# Fitting a minibinder to a Peptidase M15C domain-containing protein

The surface this binder covers is a patch of strands and loops on a Peptidase M15C domain-containing protein, where an open strand edge lies beside hydrophobic and charged side chains. Every structure and binding outcome here is predicted by computer, and none comes from an experiment.

Target sequence: MSLNREQAAFLQHVAELIRKAPEYGLLLTAGELYRTPEQQALHIKNGRSKTMNSRHLDRMAVDLNFFEIGPDHSLKLVYDGDGVRRLGAFWESLDPANRWGGNWSSFKDTPHFERGKSPGSPSAVA

Starting binder, 71 residues: SEEDERLIEELIAAFLKQRDLLGEVDENITFSFSFTRGGRSLTLTLPYIPGESDEEAARRVREAAREKLRQ

Folding the sequences together gives this model.
């Protein structure tokens, strides 16, 4: 599959992810989608990443903020939990190439959703 | 312990990343981190503080995480 067709598939899956989140009690806002090489180098400098090999540079990753709404309508930004795990599992169910950063044992990154370069290969970057 | 310190560093990194991803904030927001340690399910909650430096945020997370782990 071509680079651009993979980018299109990724974006369609992001739309499905966004639509699914309310079923798991989550309100979403966006973080980063595309990241320039200059921004990636800054992330490394600041300890946010360990490598220049990031799917954000290919427009095949997105970071999302997850909110739960409390009984008083306040916003709680959740890093993990049942709803977030269910959303991560849903993402990975859409395609064998999809990877959720919350499943990464050595560099856990729950905001991160990506289309990997090879099925089953974890990303080394958030 | 060494395991506790690794977890604390992970929580600090996660907090700082979450803060960076939020951008501008115009509501009261609370950060929530759930984790398991020694078979216990624990939740760390911290308010968003406008204008807090990376160093201030890291110290606040470290102190709160250490307190939670001692309970």
């Amino acid at each position: 599959m071509s680079l651009n067709r993979e980018q299109a598939a990724f974006l369609q899956h992001v739309a499905e992810l966004i639509r699914k989140a309310p079923e798991y009690g989550l309100l979403l806002t966006a973080g980063e989608l595309y990241r320039t090489p200059e921004q990636q180098a800054l992330h490394i400098k600041n300890g946010r990443s360990k490598t220049m090999n990031s799917r954000h540079l290919d427009r095949m990753a997105v970071d999302l903020n997850f909110f739960e709404i409390g009984p008083d309508h306040s916003l709680k930004l959740v890093y993990d939990g049942d709803g977030v795990r269910r959303l991560g599992a849903f993402w990975e169910s859409l395609d064998p190439a999809n990877r959720w950063g919350g499943n990464w044992s050595s560099f856990k990154d729950t905001p991160h959703f990506e289309r990997g370069k090879s099925p089953g290969s974890p990303s080394a970057v958030a | 312990s060494e395991e506790d310190e690794r977890l604390i560093e992970e929580l600090i990194a996660a907090f700082l990343k979450q803060r960076d991803l939020l951008g501008e904030v115009d509501e009261n927001i609370t950060f929530s981190f759930s984790f398991t340690r020694g078979g216990r399910s624990l939740t760390l909650t911290l308010p968003y503080i406008p204008g807090e430096s990376d160093e201030e945020a890291a110290r606040r997370v470290r102190e709160a995480a250490r307190e939670k782990l001692r309970q």

The binder's first strand pairs with the target's backbone from Leu75 to Tyr79. Its first helix lies alongside, forming salt bridges to target Arg48 and Asp109. In each round, a script makes swaps in the binder that is the running best, and the variant is compared with it.

## Round 1

What happens with p.Leu21Asn in the first helix and p.Glu27Phe in the loop after it?

Result: The pair is expected to hurt binding greatly. Binder Leu21 normally rests against target Asp63 and Pro111, and binder Glu27 against target Leu75. The variant cannot be placed reliably, so its contacts are unknown, but a polar asparagine may be a poor substitute for leucine's hydrocarbon.

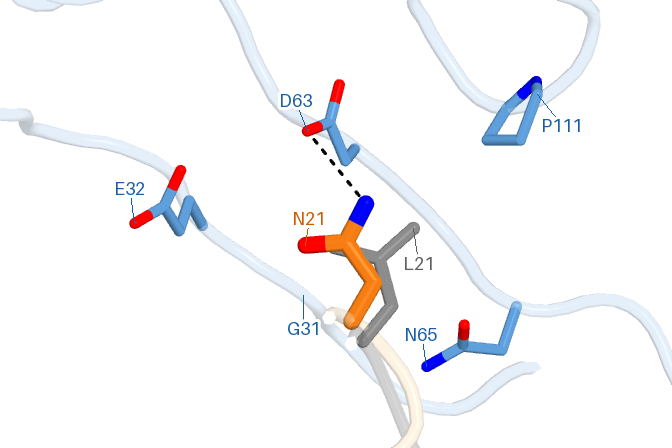
The swap p.Leu21Asn, with the old side chain gray, the new one orange, and target residues including Asp63, Asn65 and Pro111 blue. Here and below, any dashes link polar atoms that lie close in one sampled model; some don't hold up in repeat predictions, and the text doesn't count them.

## Round 2

How do p.Asp26Glu in that loop and p.Ser34Asp in the first strand fare?

Result: They are predicted to be harmless but no improvement, and are not kept. Binder position 26 has no lasting contact in either form. Binder Ser34's backbone hydrogen bond to target Asp80 gives way to simple packing, and the added negative charge appears tolerated.

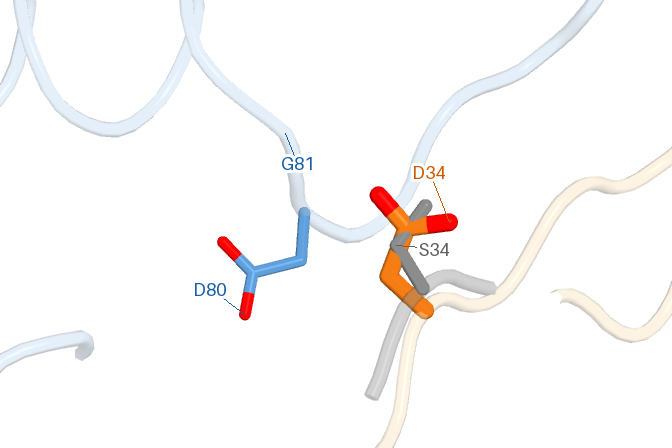
The swap p.Ser34Asp beside target Asp80 and Gly81.

## Round 3

What about p.Leu21Thr in the first helix with p.Thr30Glu in the first strand?

Result: This variant is expected to be a weaker binder. Binder Thr21 touches target Asp63 and Asn65 but loses leucine's contact with Pro111. Binder Glu30 keeps the backbone pairing with target Leu77 and drops that with Leu75. Either reduced packing or a frayed strand could be responsible.

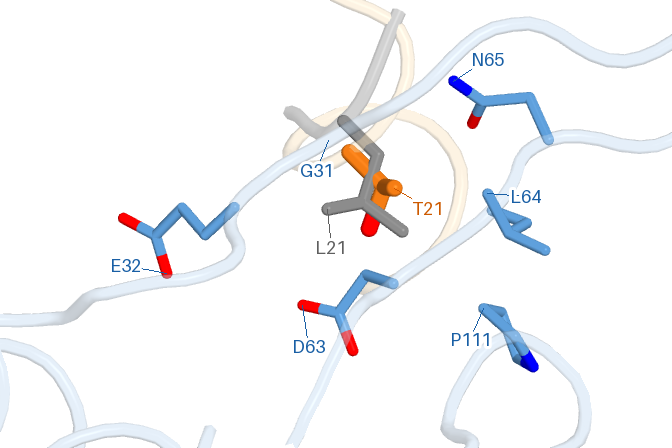
The swap p.Leu21Thr with target Asp63, Asn65 and Pro111.

## Round 4

Suppose the helix takes p.Leu21Phe and the strand p.Ser32Gln: what follows?

Result: The calculation disfavors the pair. Binder Phe21 adds a contact with target Glu32, and binder Gln32 a hydrogen bond to target Lys76. However, binder Lys17 stops packing against target Asp109, and binder Ser34 loses its hydrogen bond to target Asp80. The larger side chains may gain contacts at their neighbors' expense.

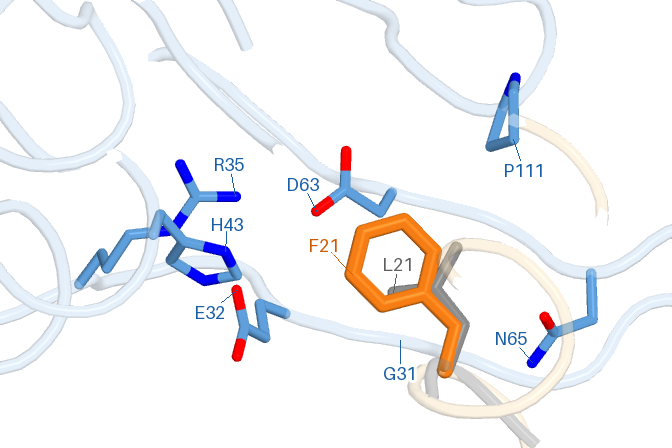
The swap p.Leu21Phe among target Glu32, Asp63, Asn65 and Pro111.

## Round 5

What comes of p.Leu16Gln in the first helix and p.Asn28Tyr in the following loop?

Result: Together they are predicted to diminish binding. Before and after, binder position 16 only grazes target Arg48, and position 28 only grazes target Leu75. Binder Ser32 loses touch with target Val78, but the contacts offer no clear explanation.

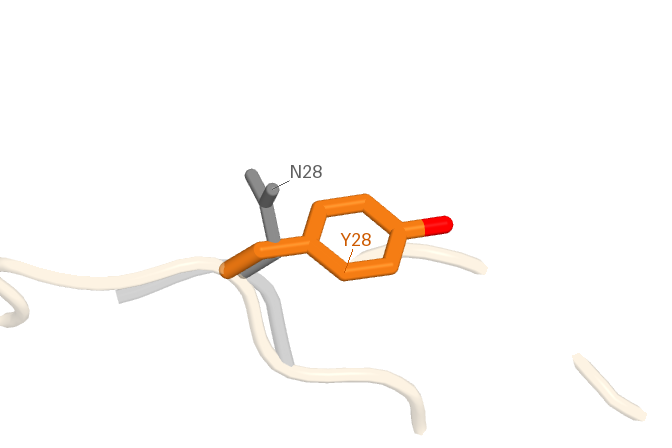
The swap p.Asn28Tyr, with no target residue near enough to draw.

## Round 6

How does the binder respond to p.Leu21Val in the helix and p.Glu27Asp in the loop?

Result: These swaps are expected to hurt. Binder Val21 still meets target Asp63 and Pro111, binder Asp27 still meets target Leu75, and binder Leu22 even gains a backbone hydrogen bond to target Asn65. The contacts do not explain the decline, though side chains shorter by a carbon may fit less snugly.

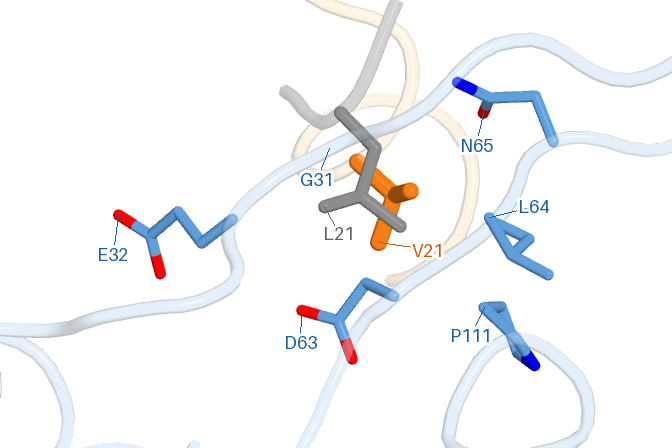
The swap p.Leu21Val near target Asp63, Asn65 and Pro111.

## Round 7

What do p.Gln18Trp in the first helix and p.Ile29Leu in the loop do?

Result: They are predicted to be very harmful, leaving the starting design as the running best. There, binder Gln18 lies against target Leu77 and Tyr79, and binder Ile29 against target Phe67. No dependable arrangement emerges for the variant, perhaps because tryptophan's double ring is too bulky for the space.

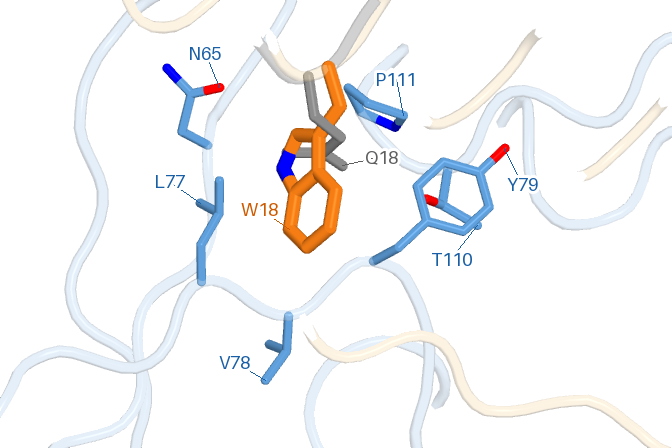
The swap p.Gln18Trp with target Asn65, Leu77 and Tyr79.

## Round 8

And p.Phe33Asn in the first strand, with p.Ala65Val in the second helix?

Result: The pair is predicted to boost binding, and both swaps enter the running best. Binder Asn33 touches target Tyr79, as phenylalanine does, while binder position 65 still makes no consistent contact.

Nearby, binder Gln18 gains a hydrogen bond to the backbone of target Leu77, and binder Ser34 now bonds backbone to backbone with target Asp80. Binder Lys17 shifts its packing from target Asp109 to Pro111. The strand may be settling more fully against the target, though neither swap can be credited alone.

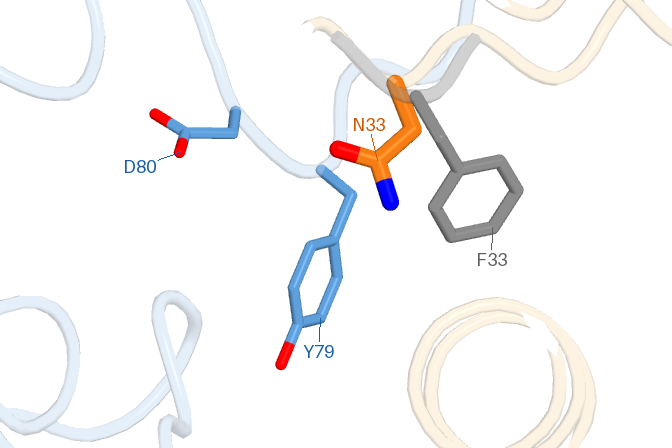
The swap p.Phe33Asn beside target Tyr79 and Asp80.

## Round 9

On this new background, what do p.Glu27Ala in the loop and p.Ser34Tyr in the strand bring?

Result: A much weaker binder is expected. Binder Ala27 loses glutamate's contact with target Leu75, and binder Tyr34 leans on target Asp80 without serine's backbone pairing. Despite gains elsewhere, such as binder Phe31 meeting target Tyr79, the strand may be loosened near both ends.

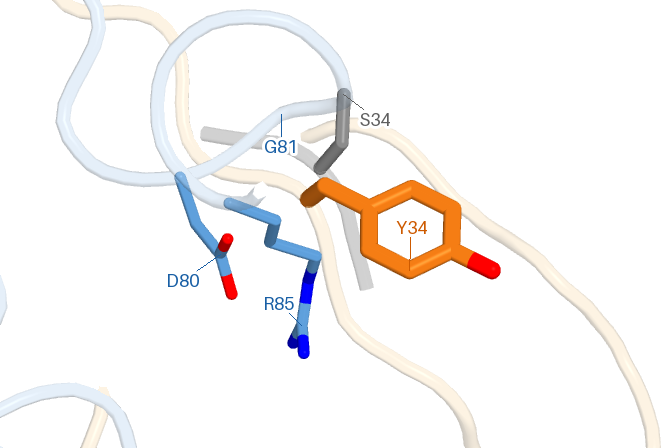
The swap p.Ser34Tyr with target Asp80, Gly81 and Arg85.

## Round 10

What is the effect of p.Gln18Pro in the first helix and p.Asp54Glu in the second?

Result: The combination is strongly disfavored by the calculation. Binder Glu54 preserves the salt bridge to target Arg48. Binder Pro18 still touches target Leu77 and Tyr79 but cannot donate glutamine's hydrogen bond. Proline also lacks the backbone NH that a helix relies on, so distortion is a plausible cause.

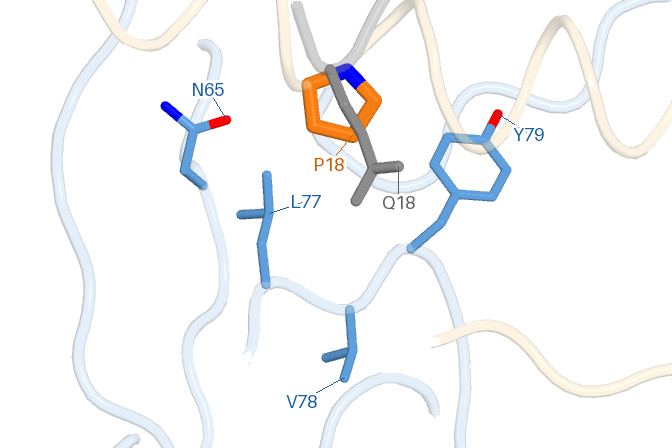
The swap p.Gln18Pro near target Asn65, Leu77 and Tyr79.

## Round 11

Where do p.Leu21Met in the helix and p.Asn33Val in the strand lead?

Result: They are predicted to diminish binding sharply. Binder Met21 keeps leucine's contacts and adds packing with target Asn65, while binder Val33 stays on target Tyr79. Target Leu77, however, loses its hydrogen bond from binder Gln18 and its contact with binder Phe31. This suggests a shifted fit, but only partly explains so large a drop.

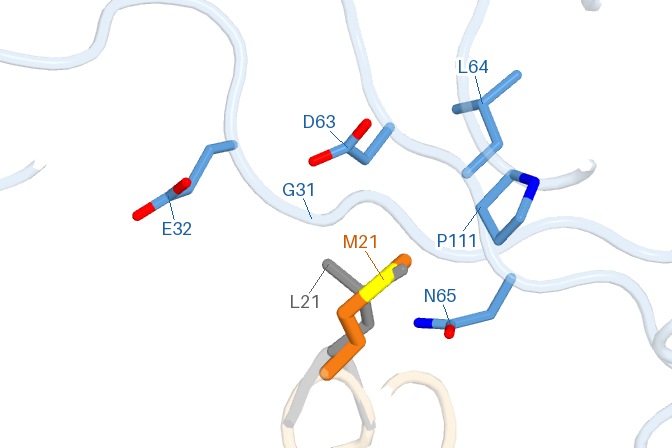
The swap p.Leu21Met among target Asp63, Asn65 and Pro111.

## Round 12

What if aspartate enters both helix and loop, through p.Gln18Asp and p.Glu27Asp?

Result: This is expected to hurt severely. The variant has no trustworthy placement, so contacts cannot be compared. Binder position 18 faces target Leu77 and Tyr79, where burying a charge is probably costly, and aspartate is also a poor helix former.

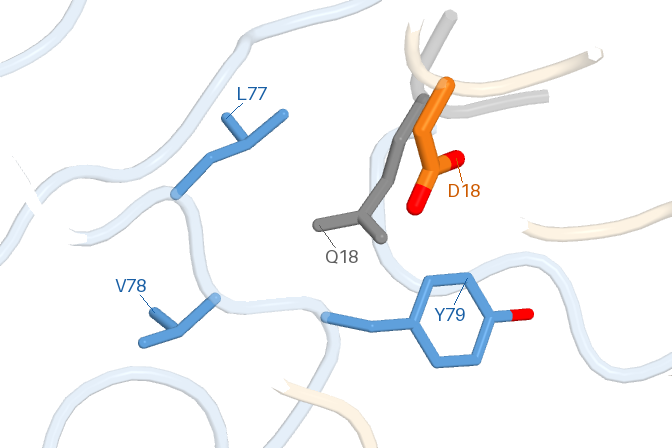
The swap p.Gln18Asp with target Leu77, Val78 and Tyr79.

## Round 13

How do p.Lys17Leu in the first helix and p.Ile29Tyr in the loop turn out?

Result: The pair is predicted to be highly harmful. Binder Lys17, although near the like charge of target Arg35, forms salt bridges with target Asp63 and Asp109. Leucine merely brushes target Tyr79 and Asp109.

Binder Tyr29 extends its contacts from target Phe67 to Leu75 and Leu77, but binder Thr30 loses its backbone pairing with target Leu75. The missing charge and the disturbed strand may each contribute.

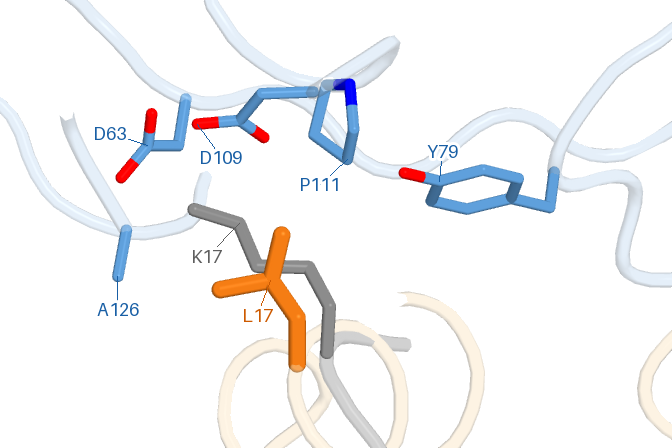
The swap p.Lys17Leu near target Asp63, Tyr79, Asp109 and Pro111.

## Round 14

What should we expect from p.Gln18Leu in the helix and p.Ser34Gly in the strand?

Result: The calculation heavily disfavors them. Binder Leu18 remains against target Leu77 and Tyr79 without glutamine's hydrogen bond, and binder Gly34 slips out of backbone pairing with target Asp80. Branched leucine may fit awkwardly, and flexible glycine may slacken the strand.

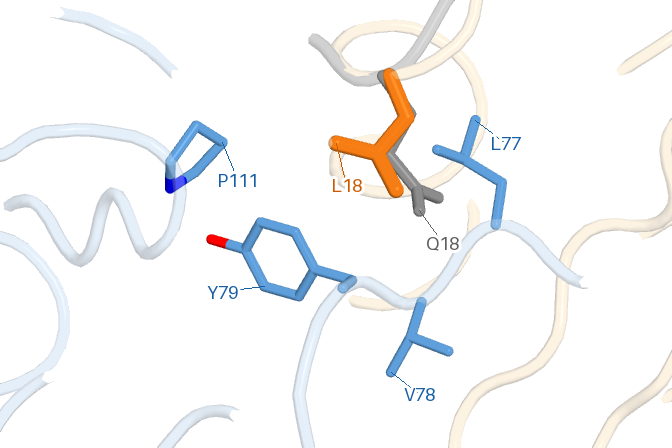
The swap p.Gln18Leu beside target Leu77, Tyr79 and Pro111.

## Round 15

What happens with p.Gln18Ala in the helix and p.Ser32Val in the strand?

Result: These swaps are expected to help, and both join the running best. Binder Ala18 gives up glutamine's hydrogen bond and only skims target Asn65, Leu77 and Tyr79, so that bond appears dispensable. Binder Val32 retains serine's contacts with target Lys76 and Val78 and its backbone pairing with Leu77 and Tyr79.

Binder Leu21 gains packing with target Gly31 and Asn65, and binder Ile29 with target Leu75. Binder Lys17 loses its bridge to target Asp63 but escapes the like charge of Arg35. Alanine suits helices and valine suits strands, so either or both may improve the fit.

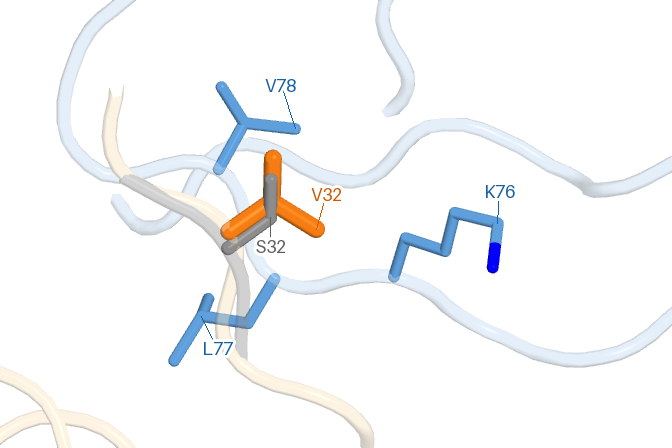
The swap p.Ser32Val with target Lys76, Leu77 and Val78.

## Round 16

How do p.Leu21Tyr in the helix and p.Val32Leu in the strand compare with the running best?

Result: The variant is expected to be a far weaker binder and is set aside. Binder Tyr21 makes a backbone hydrogen bond to target Asn65 but loses packing with that residue and Gly31. Binder Leu32 loses target Lys76, and binder Ile29 loses target Phe67. Extra bulk may prevent close seating.

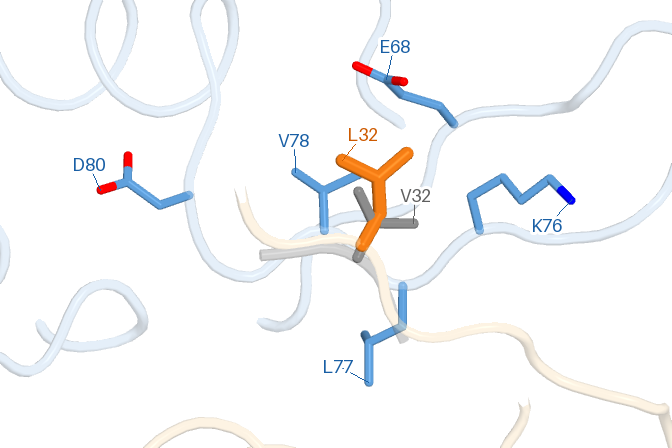
The swap p.Val32Leu near target Lys76, Leu77 and Val78.

## The overall best and what the target wants

The overall best comes from round 15 and carries p.Gln18Ala, p.Ser32Val, p.Phe33Asn and p.Ala65Val. It is expected to be a much stronger binder than the start, and its interface is modelled with confidence.

Final sequence: SEEDERLIEELIAAFLKARDLLGEVDENITFVNSFTRGGRSLTLTLPYIPGESDEEAARRVREAVREKLRQ

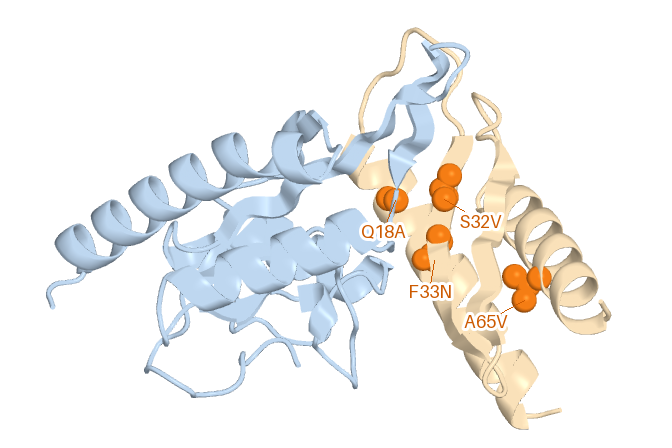
The whole final complex, with the target pale blue, the binder pale orange, and side chains that differ from the start as orange spheres.

Because swaps come in pairs, preferences at single positions remain inferences. The predictions favor a binder strand whose positions 30, 32 and 34 pair with the target backbone between Leu75 and Asp80. They favor compact valine at binder position 32, asparagine at 33 against target Tyr79, and serine at 34, where aspartate also seems tolerated.

On the binder's first helix, they favor positive Lys17 facing target Asp109, a small alanine at 18, and leucine at 21 against target Gly31, Asp63, Asn65 and Pro111. Binder Glu27 and Ile29 cover target Leu75 from the loop. Binder Asp20 bridges to target Arg48, and binder Leu22 lies on target Phe67 and Leu77, though neither is varied here.

The calculations disfavor designs that replace binder Lys17, Leu21, Glu27 or Ile29 with any of the alternatives tried. They also argue against tryptophan, proline, aspartate or leucine at binder position 18, longer side chains at 32, and tyrosine or glycine at 34.